Minibinder design against a Clostridium GNAT family acetyltransferase

The target was an acetyltransferase (GNAT) family protein from Clostridium.

Target sequence: MFRKAVIEDIEEIMNIVQGAVAKMNELGNDQWGEDYPKAQDYLKDIKEGTLFVYCQGNDILGVICINEDEAPEYSDVSWRINAKALVIHRIAVKVHSQGKGIAYKLLGFAEDLARETGINYIRTDTYTKNNGAQRLFLKSGYEFRGVIHFTRRPEDFYCYDKVL

Starting binder sequence: SNDDEENKKQLRKLKYKILYLAIVLLDKLEKGKATAKDLEEALAKVDALIEKYPKHKKFLKASKKKLKKLFKGKDKEGIKAEMEALEQ

Structure prediction before any mutation:
């Protein structure tokens, strides 16, 4: 079941995020760490109504942010179309629930939301060492559009988009 | 002990609630839309928390001072550091 995240979810969300960070770092992926993402990043998403959770019973299994915020570096990318887009941020799946298609459900939800709002175009980016997210986007029909760099991380980020 | 663990868990939840109030107030300040009523409402919410969680009154009273300081717009760098510290 998908729903908007609420403030009371923050501790459970941060537990999921910390577990995902630990697993990513174990695999040599330093996209996330102690400096990002923080609770305040998710609390801001909650305040703006752009953070969503996938639940089974009382458990949160995954989280996704969908908004219109684009990093300034997006202006350097040859996007497929010049149109208003929704952007996917800060997607995470509970470690013990990974490999069960939950990330695909999160993307499906984001695309449904985009259609409901009339913004039929999605942009996103992920770290070059995040092979899991790259495969997720490619298998979900997203197309590679270019490479950007954030000074906060030593490696580049790959950009993807999808016209719905 | 179990009591110490429960107090730590409770304090952590309160820290997140205070951080959220700060984020809401800061957003209004950055947009130029913050009013004295916005501060009063935030402080009233902390007062309700003091009533509900008297064991954490010292932390919550300190949090009220931080929210007032944030509203005055003084020491932005110090306030950013305090917001990040609320995470831990």
């Amino acid at each position: 079941m998908f729903r908007k995240a609420v403030i009371e979810d923050i501790e459970e969300i941060m537990n999921i995020v910390q577990g995902a960070v630990a697993k990513m770092n174990e695999l040599g992926n330093d996209q996330w760490g102690e400096d990002y993402p923080k609770a305040q990043d998710y609390l801001k998403d909650i305040k703006e109504g752009t953070l969503f959770v996938y639940c089974q019973g009382n458990d949160i299994l995954g989280v996704i942010c969908i908004n219109e915020d684009e990093a300034p570096e997006y202006s350097d990318v040859s996007w497929r179309i010049n149109a208003k887009a929704l952007v996917i941020h800060r997607i995470a799946v509970k470690v013990h629930s990974q490999g069960k298609g939950i990330a695909y459900k999160l993307l499906g939800f984001a695309e449904d939301l985009a259609r409901e709002t009339g913004i039929n175009y999605i942009r996103t980016d992920t770290y070059t060492k995040n092979n899991g997210a790259q495969r997720l986007f490619l298998k979900s029909g997203y197309e590679f559009r270019g490479v950007i760099h954030f000074t906060r991380r030593p490696e580049d980020f790959y950009c993807y988009d999808k016209v719905l | 002990s179990n009591d110490d663990e429960e107090n730590k868990k409770q304090l952590r939840k309160l820290k997140y609630k205070i951080l959220y109030l700060a984020i809401v107030l800061l957003d209004k300040l950055e947009k130029g839309k913050a009013t004295a009523k916005d501060l009063e409402e935030a402080l009233a919410k902390v007062d309700a928390l003091i009533e509900k969680y008297p064991k954490h009154k010292k932390f919550l009273k300190a949090s009220k001072k931080k929210l007032k300081k944030l509203f005055k717009g003084k020491d932005k760098e110090g306030i950013k550091a305090e917001m990040e510290a609320l995470e831990q």

However plausible they may look, the structures and binding effects described here were computed, not measured.

1. Asp27Trp, in the binder's first helix, made predicted affinity fall sharply. Asp27 had rested against target Lys47 and formed a salt bridge with it, whereas the tryptophan candidate could not be placed reliably on the target. Trading a complementary charge for a bulky neutral ring probably explained the loss. The starting design remained the parent sequence.

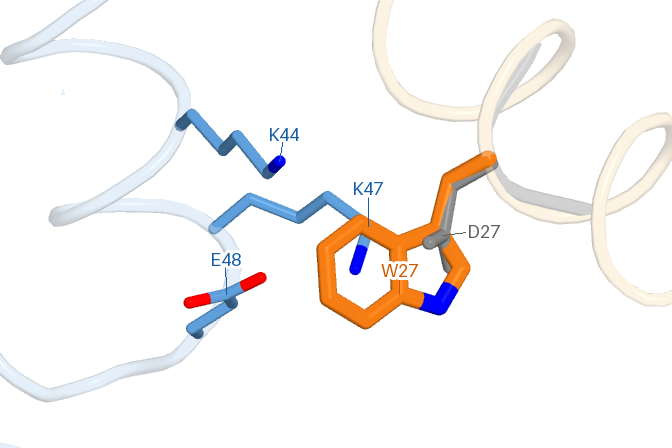
Asp27Trp overlaid on the parent's pose near target Lys44, Lys47 and Glu48, with the old side chain gray, the new one orange and target residues blue. In every panel, a dashed line is a polar contact in that particular model; the discussion ignores those that don't recur across predictions.

2. Lys17Arg/Glu87Asp was predicted to bind more tightly and became the parent sequence. In helix 1, Arg17 kept the salt bridge that lysine had made with target Glu8. In helix 4, Glu87 had touched target Lys38 and Ala39 and hydrogen-bonded to the Ala39 backbone; the shorter Asp87 lay against Lys38 and Gln40 and hydrogen-bonded to Gln40. The shorter acid may have fitted better, but neither edit was tested alone.

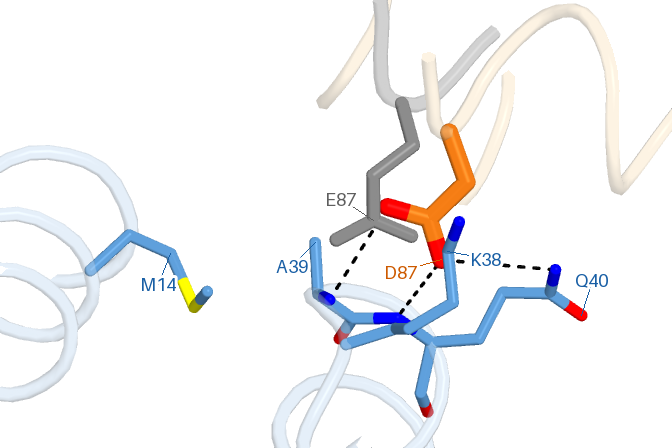
Glu87Asp with target Met14, Lys38, Ala39 and Gln40.

3. With Lys13Arg, predicted affinity fell steeply, and the edit was dropped. Lys13, in helix 1, had only grazed target Glu11, and the arginine candidate gave no trustworthy bound structure. The charge was unchanged, and that faint contact did not explain so large a loss.

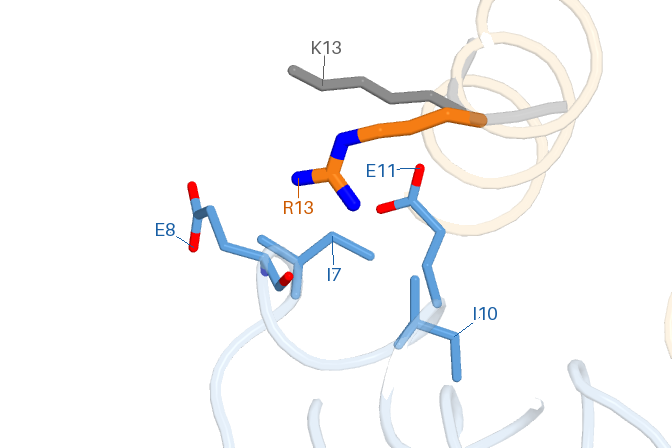
Lys13Arg overlaid on the parent's pose, with target Ile7, Glu8, Ile10 and Glu11.

4. Met83Arg/Glu84Asp was predicted to bind far more weakly and was set aside. In helix 4, Met83 had brushed target Gln40, and Glu84 had formed a salt bridge with target Lys38. Neither replacement kept a lasting contact with the target. The two edits came together, so this candidate could not apportion the loss.

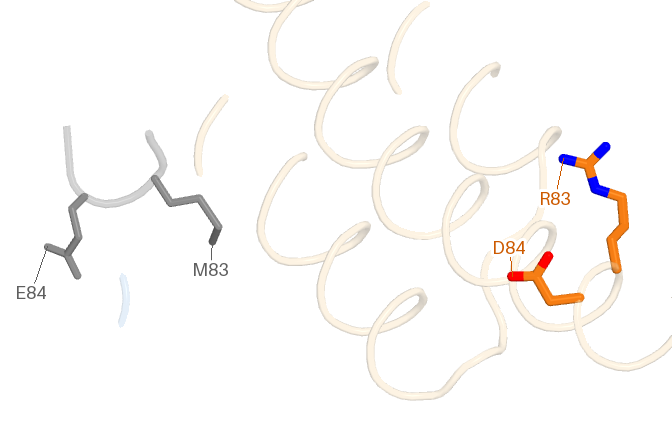
Met83Arg/Glu84Asp, with the parent binder overlaid on the new pose.

5. Lys13Asn/Met83Gln brought a large fall in predicted affinity, leaving the parent sequence unchanged. Binder Lys13 and Met83 had made only marginal contact with target Glu11 and Gln40, respectively, and with two amides in their place the binding mode was uncertain. Losing a positive charge or a hydrophobic side chain might have mattered, but the contacts offered little explanation.

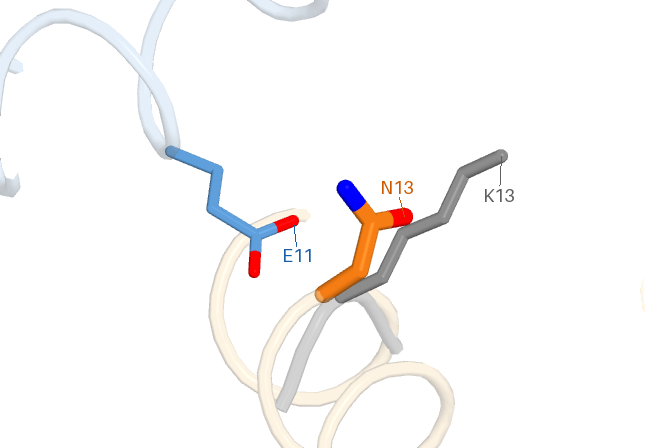
Lys13Asn beside target Glu11.

6. Glu84Trp was predicted to bind more weakly and was not kept. The tryptophan leaned on target Gln40 instead of forming glutamate's salt bridge with target Lys38. Nearby, binder Asp87 lost its contacts with both residues, including the hydrogen bond to Gln40. The ring's new packing apparently did not make up for these polar interactions.

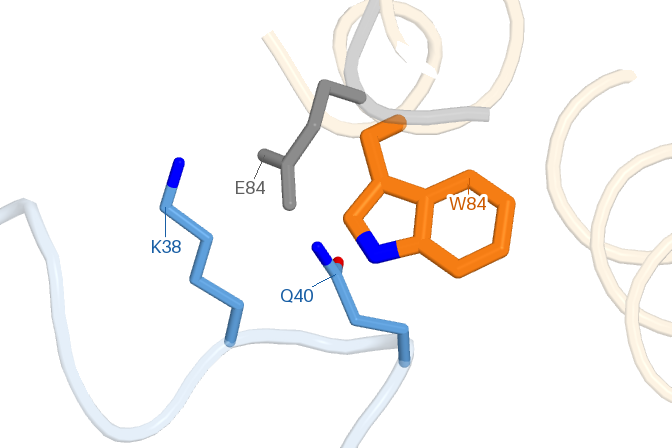
Glu84Trp with target Lys38 and Gln40.

7. For Tyr20Leu/Asp87Ser, predicted affinity fell a long way, and the parent sequence stood. Tyr20, in helix 1, had lain across target Ile7, Leu43 and Lys47, while Asp87 had engaged target Lys38 and Gln40. No dependable complex emerged for the candidate. Removing the broad aromatic ring, the carboxylate or both could have been responsible.

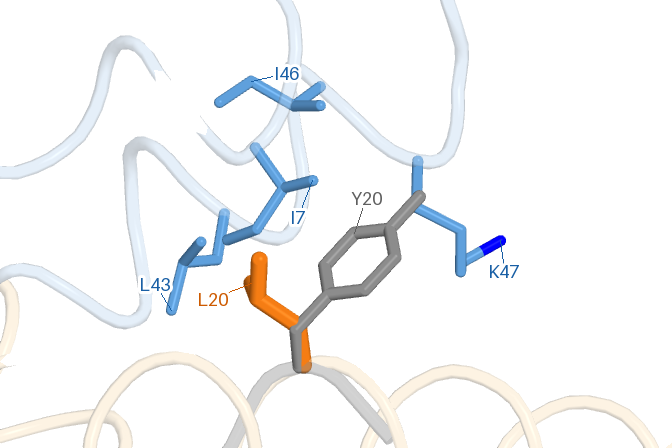
Tyr20Leu overlaid on the parent's pose, with target Ile7, Leu43, Ile46 and Lys47.

8. The Ile23Met/Met83Gln candidate was predicted to bind much more weakly and was discarded. Ile23, in helix 1, had nestled against target Gln40, Leu43 and Lys44, with binder Met83 at the fringe of Gln40. The new contacts could not be assigned with confidence. Flexible methionine may have fitted less well than branched isoleucine, but Met83Gln, shared with candidate 5, was also a possible cause.

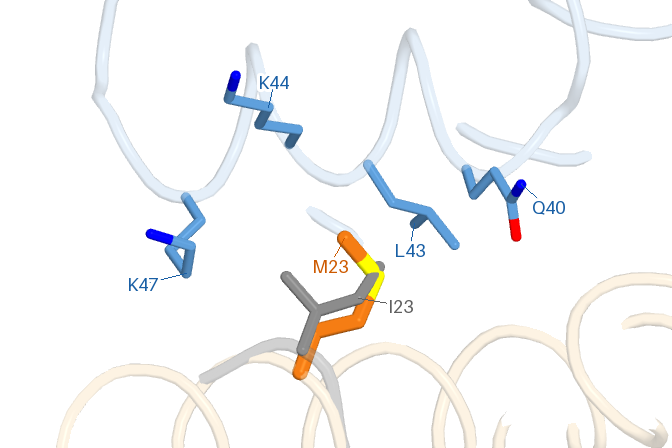
Ile23Met with target Gln40, Leu43, Lys44 and Lys47.

9. Val24Phe/Met83Arg lowered predicted affinity, so neither edit was retained. In helix 1, Phe24 pressed against target Lys47, which valine had scarcely reached. Arg83 made a backbone hydrogen bond to target Gln40 but brought its positive charge near target Lys44. Binder Asp27 also gained a salt bridge to that lysine, and binder Leu86 a contact with Gln40. Charge repulsion or the loss of methionine may have outweighed these additions, although a cost from Phe24 could not be excluded.

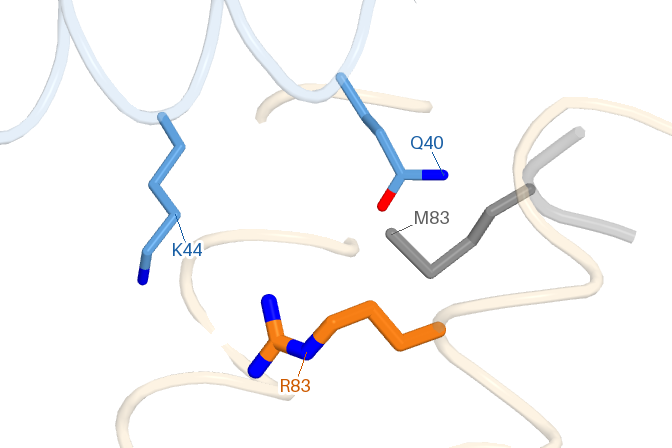
Met83Arg near target Gln40 and Lys44, with the parent binder overlaid on the new pose.

10. Arg17Ala left predicted affinity about the same, and the parent sequence kept its arginine. The salt bridge with target Glu8 gave way to a glancing contact with target Ile7, and binder Asp87 lost its packing against target Gln40. The Glu8 bridge therefore seemed to contribute little, as is common for ion pairs exposed to water.

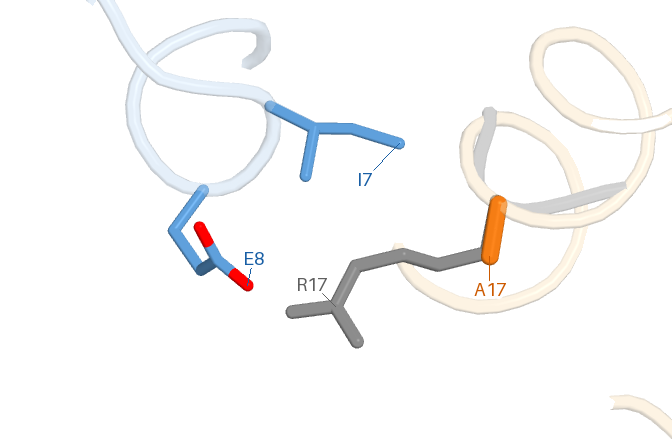
Arg17Ala with target Ile7 and Glu8.

11. With Ala85Ile, the binder was predicted to bind more weakly, and alanine stayed. Neither side chain at this helix 4 position touched the target consistently, yet binder Asp87 lost its hold on target Lys38 and Gln40, hydrogen bond included. The larger, beta-branched residue may have disturbed the helix and acted indirectly.

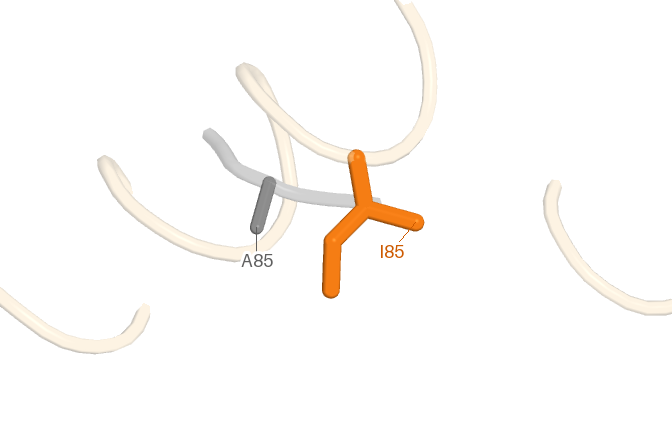
Close-up of Ala85Ile in the binder.

12. With Glu84Asp alone, predicted affinity rose, and this candidate became the parent sequence. The shorter acid exchanged the salt bridge with target Lys38 for a hydrogen bond to target Gln40, and binder Tyr16 gained contact with target Met14. Together these suggested a closer fit. The result also implied that the loss in candidate 4 came from Met83Arg, by itself or in combination with Asp84.

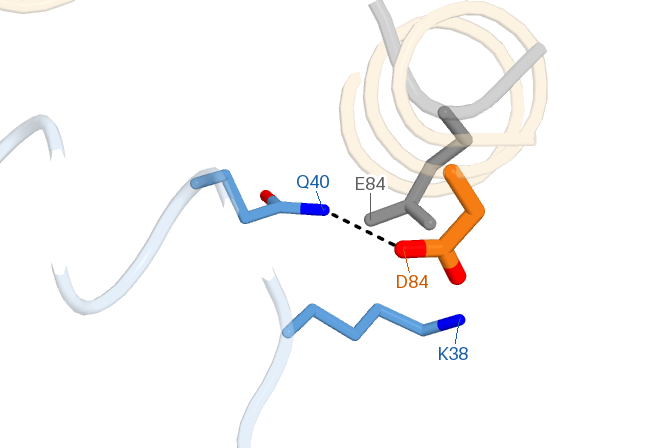
Glu84Asp with target Lys38 and Gln40.

13. Asp87Ile was predicted to bind far more weakly and was rejected. In the parent sequence, Asp87 sat against target Lys38, Ala39 and Gln40, hydrogen-bonding to the backbone of the latter two and to the Gln40 side chain. Isoleucine only skimmed Ala39, and binder Leu19 lost contact with that residue. Target Ala39 and Gln40 lie at the start of a helix, where exposed backbone NH groups probably suited a carboxylate much better than a hydrocarbon.

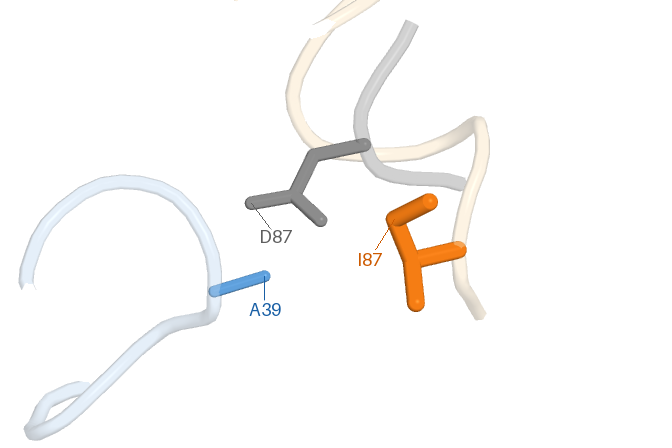
Asp87Ile near target Ala39, with the parent binder overlaid on the new pose.

14. After Val24Ser, predicted affinity fell, so valine was retained. Serine still touched target Lys47, as valine had, but binder Asp27 lost both its packing and its salt bridge there. Binder Lys31 also ceased to sit near the like charge of Lys47, a relief that was apparently too small to compensate. Valine may have helped hold the target lysine within reach of Asp27.

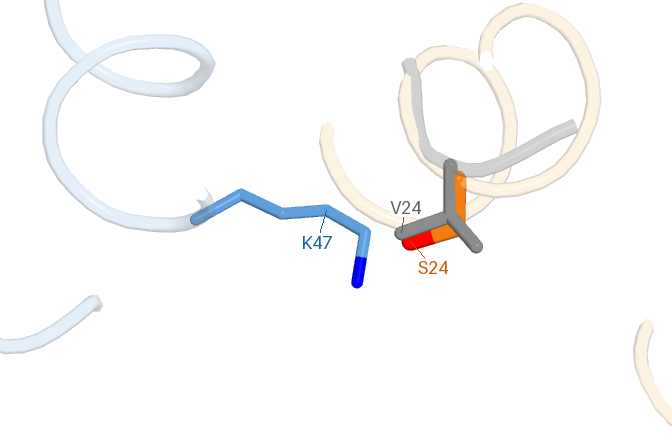
Val24Ser beside target Lys47.

15. Arg17Ile/Tyr20Met caused a steep fall in predicted affinity and was not carried forward. Arg17 had no persistent target contact in this parent sequence, whereas Tyr20 still covered target Ile7, Leu43 and Lys47. The candidate's placement was too uncertain to interpret. Since alanine had been tolerated at position 17, losing the aromatic ring was the likelier cause, though it was not isolated.

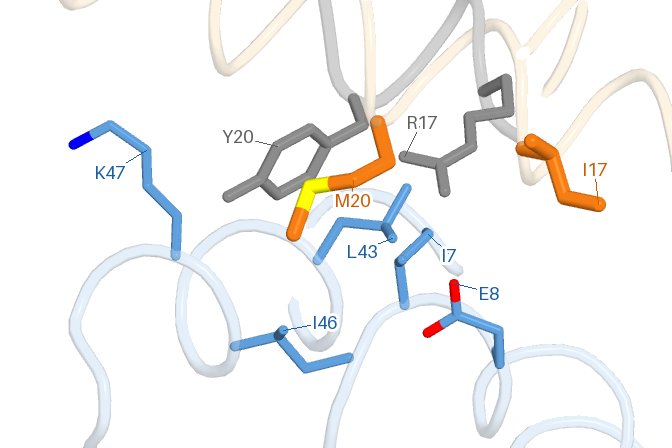
Arg17Ile/Tyr20Met with target Ile7, Glu8, Leu43, Ile46 and Lys47.

16. Gly73Asn was predicted to bind much more tightly and was adopted as the parent sequence. Neither glycine nor asparagine at this helix 3 position made sustained contact with the target. Elsewhere, binder Arg17 replaced Arg12 as the salt-bridge partner of target Glu11, binder Lys13 settled against that glutamate, and binder Asp87 added a backbone hydrogen bond to target Lys38. Replacing a flexible glycine may have steadied or adjusted the fold, but no direct contact accounted for the gain.

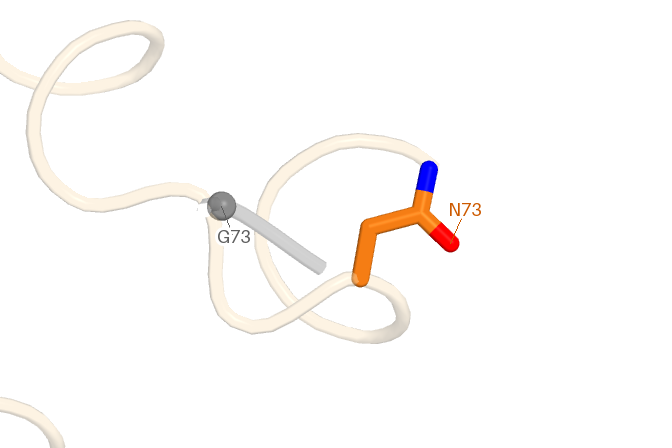
Gly73Asn, with the parent binder overlaid on the new pose.

17. Met83Asp sent predicted affinity sharply down and was not kept. Methionine had lightly touched target Gln40 and Lys44, while aspartate found no stable partner. Binder Arg17 switched from target Glu11 to Glu8, and binder Lys13 and Leu19 lost their contacts with target Glu11 and Ala39, respectively. These distant changes suggested that methionine helped position the binder's helices.

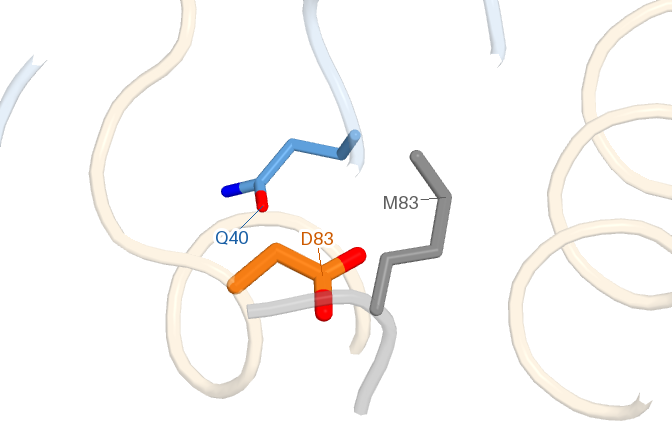
Met83Asp near target Gln40, with the parent binder overlaid on the new pose.

The best design was candidate 16, which carried Lys17Arg/Gly73Asn/Glu84Asp/Glu87Asp. It was predicted to bind far more tightly than the starting design, through a confidently modelled interface.

Final binder sequence: SNDDEENKKQLRKLKYRILYLAIVLLDKLEKGKATAKDLEEALAKVDALIEKYPKHKKFLKASKKKLKKLFKNKDKEGIKAEMDALDQ

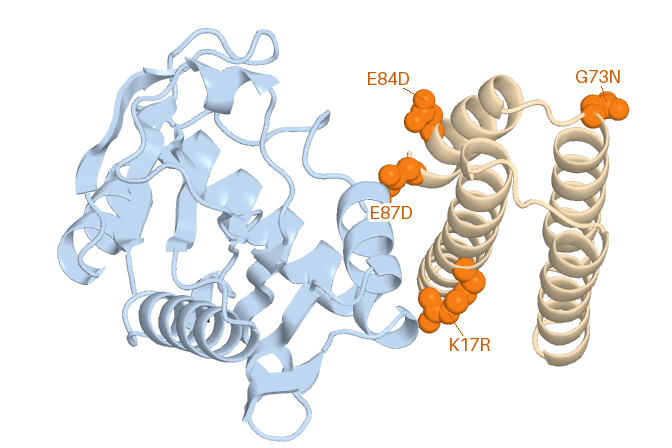
The whole final complex, with the target pale blue, the binder pale orange and side chains that differ from the start as orange spheres.

For this target, the predictions favored a hydrophobic face on binder helix 1. Aromatic Tyr16 covered target Ile10, Glu11, Met14 and Ala39, while the binder's aromatic Tyr20 and aliphatic Leu19 and Ile23 gathered around target Leu43. Positions 16 and 19 were never edited, and 20 and 23 only in paired edits. At one end of this face, the models preferred valine at 24 and an acid at 27 beside target Lys47. At the other, they preferred lysine to arginine at 13, near target Glu11. Binder Arg17 also ended up paired with Glu11, although alanine had been tolerated there earlier.

On helix 4, the predictions favored short acids at 84 and 87, hydrogen-bonding to target Gln40 and, from 87, to the neighboring backbone. They also favored binder Asn73, Met83 and Ala85 despite little or no target contact. They disfavored large nonpolar replacements for the acids at 27, 84 and 87, serine at 24, isoleucine at 85, and every candidate with a polar or charged residue at 83.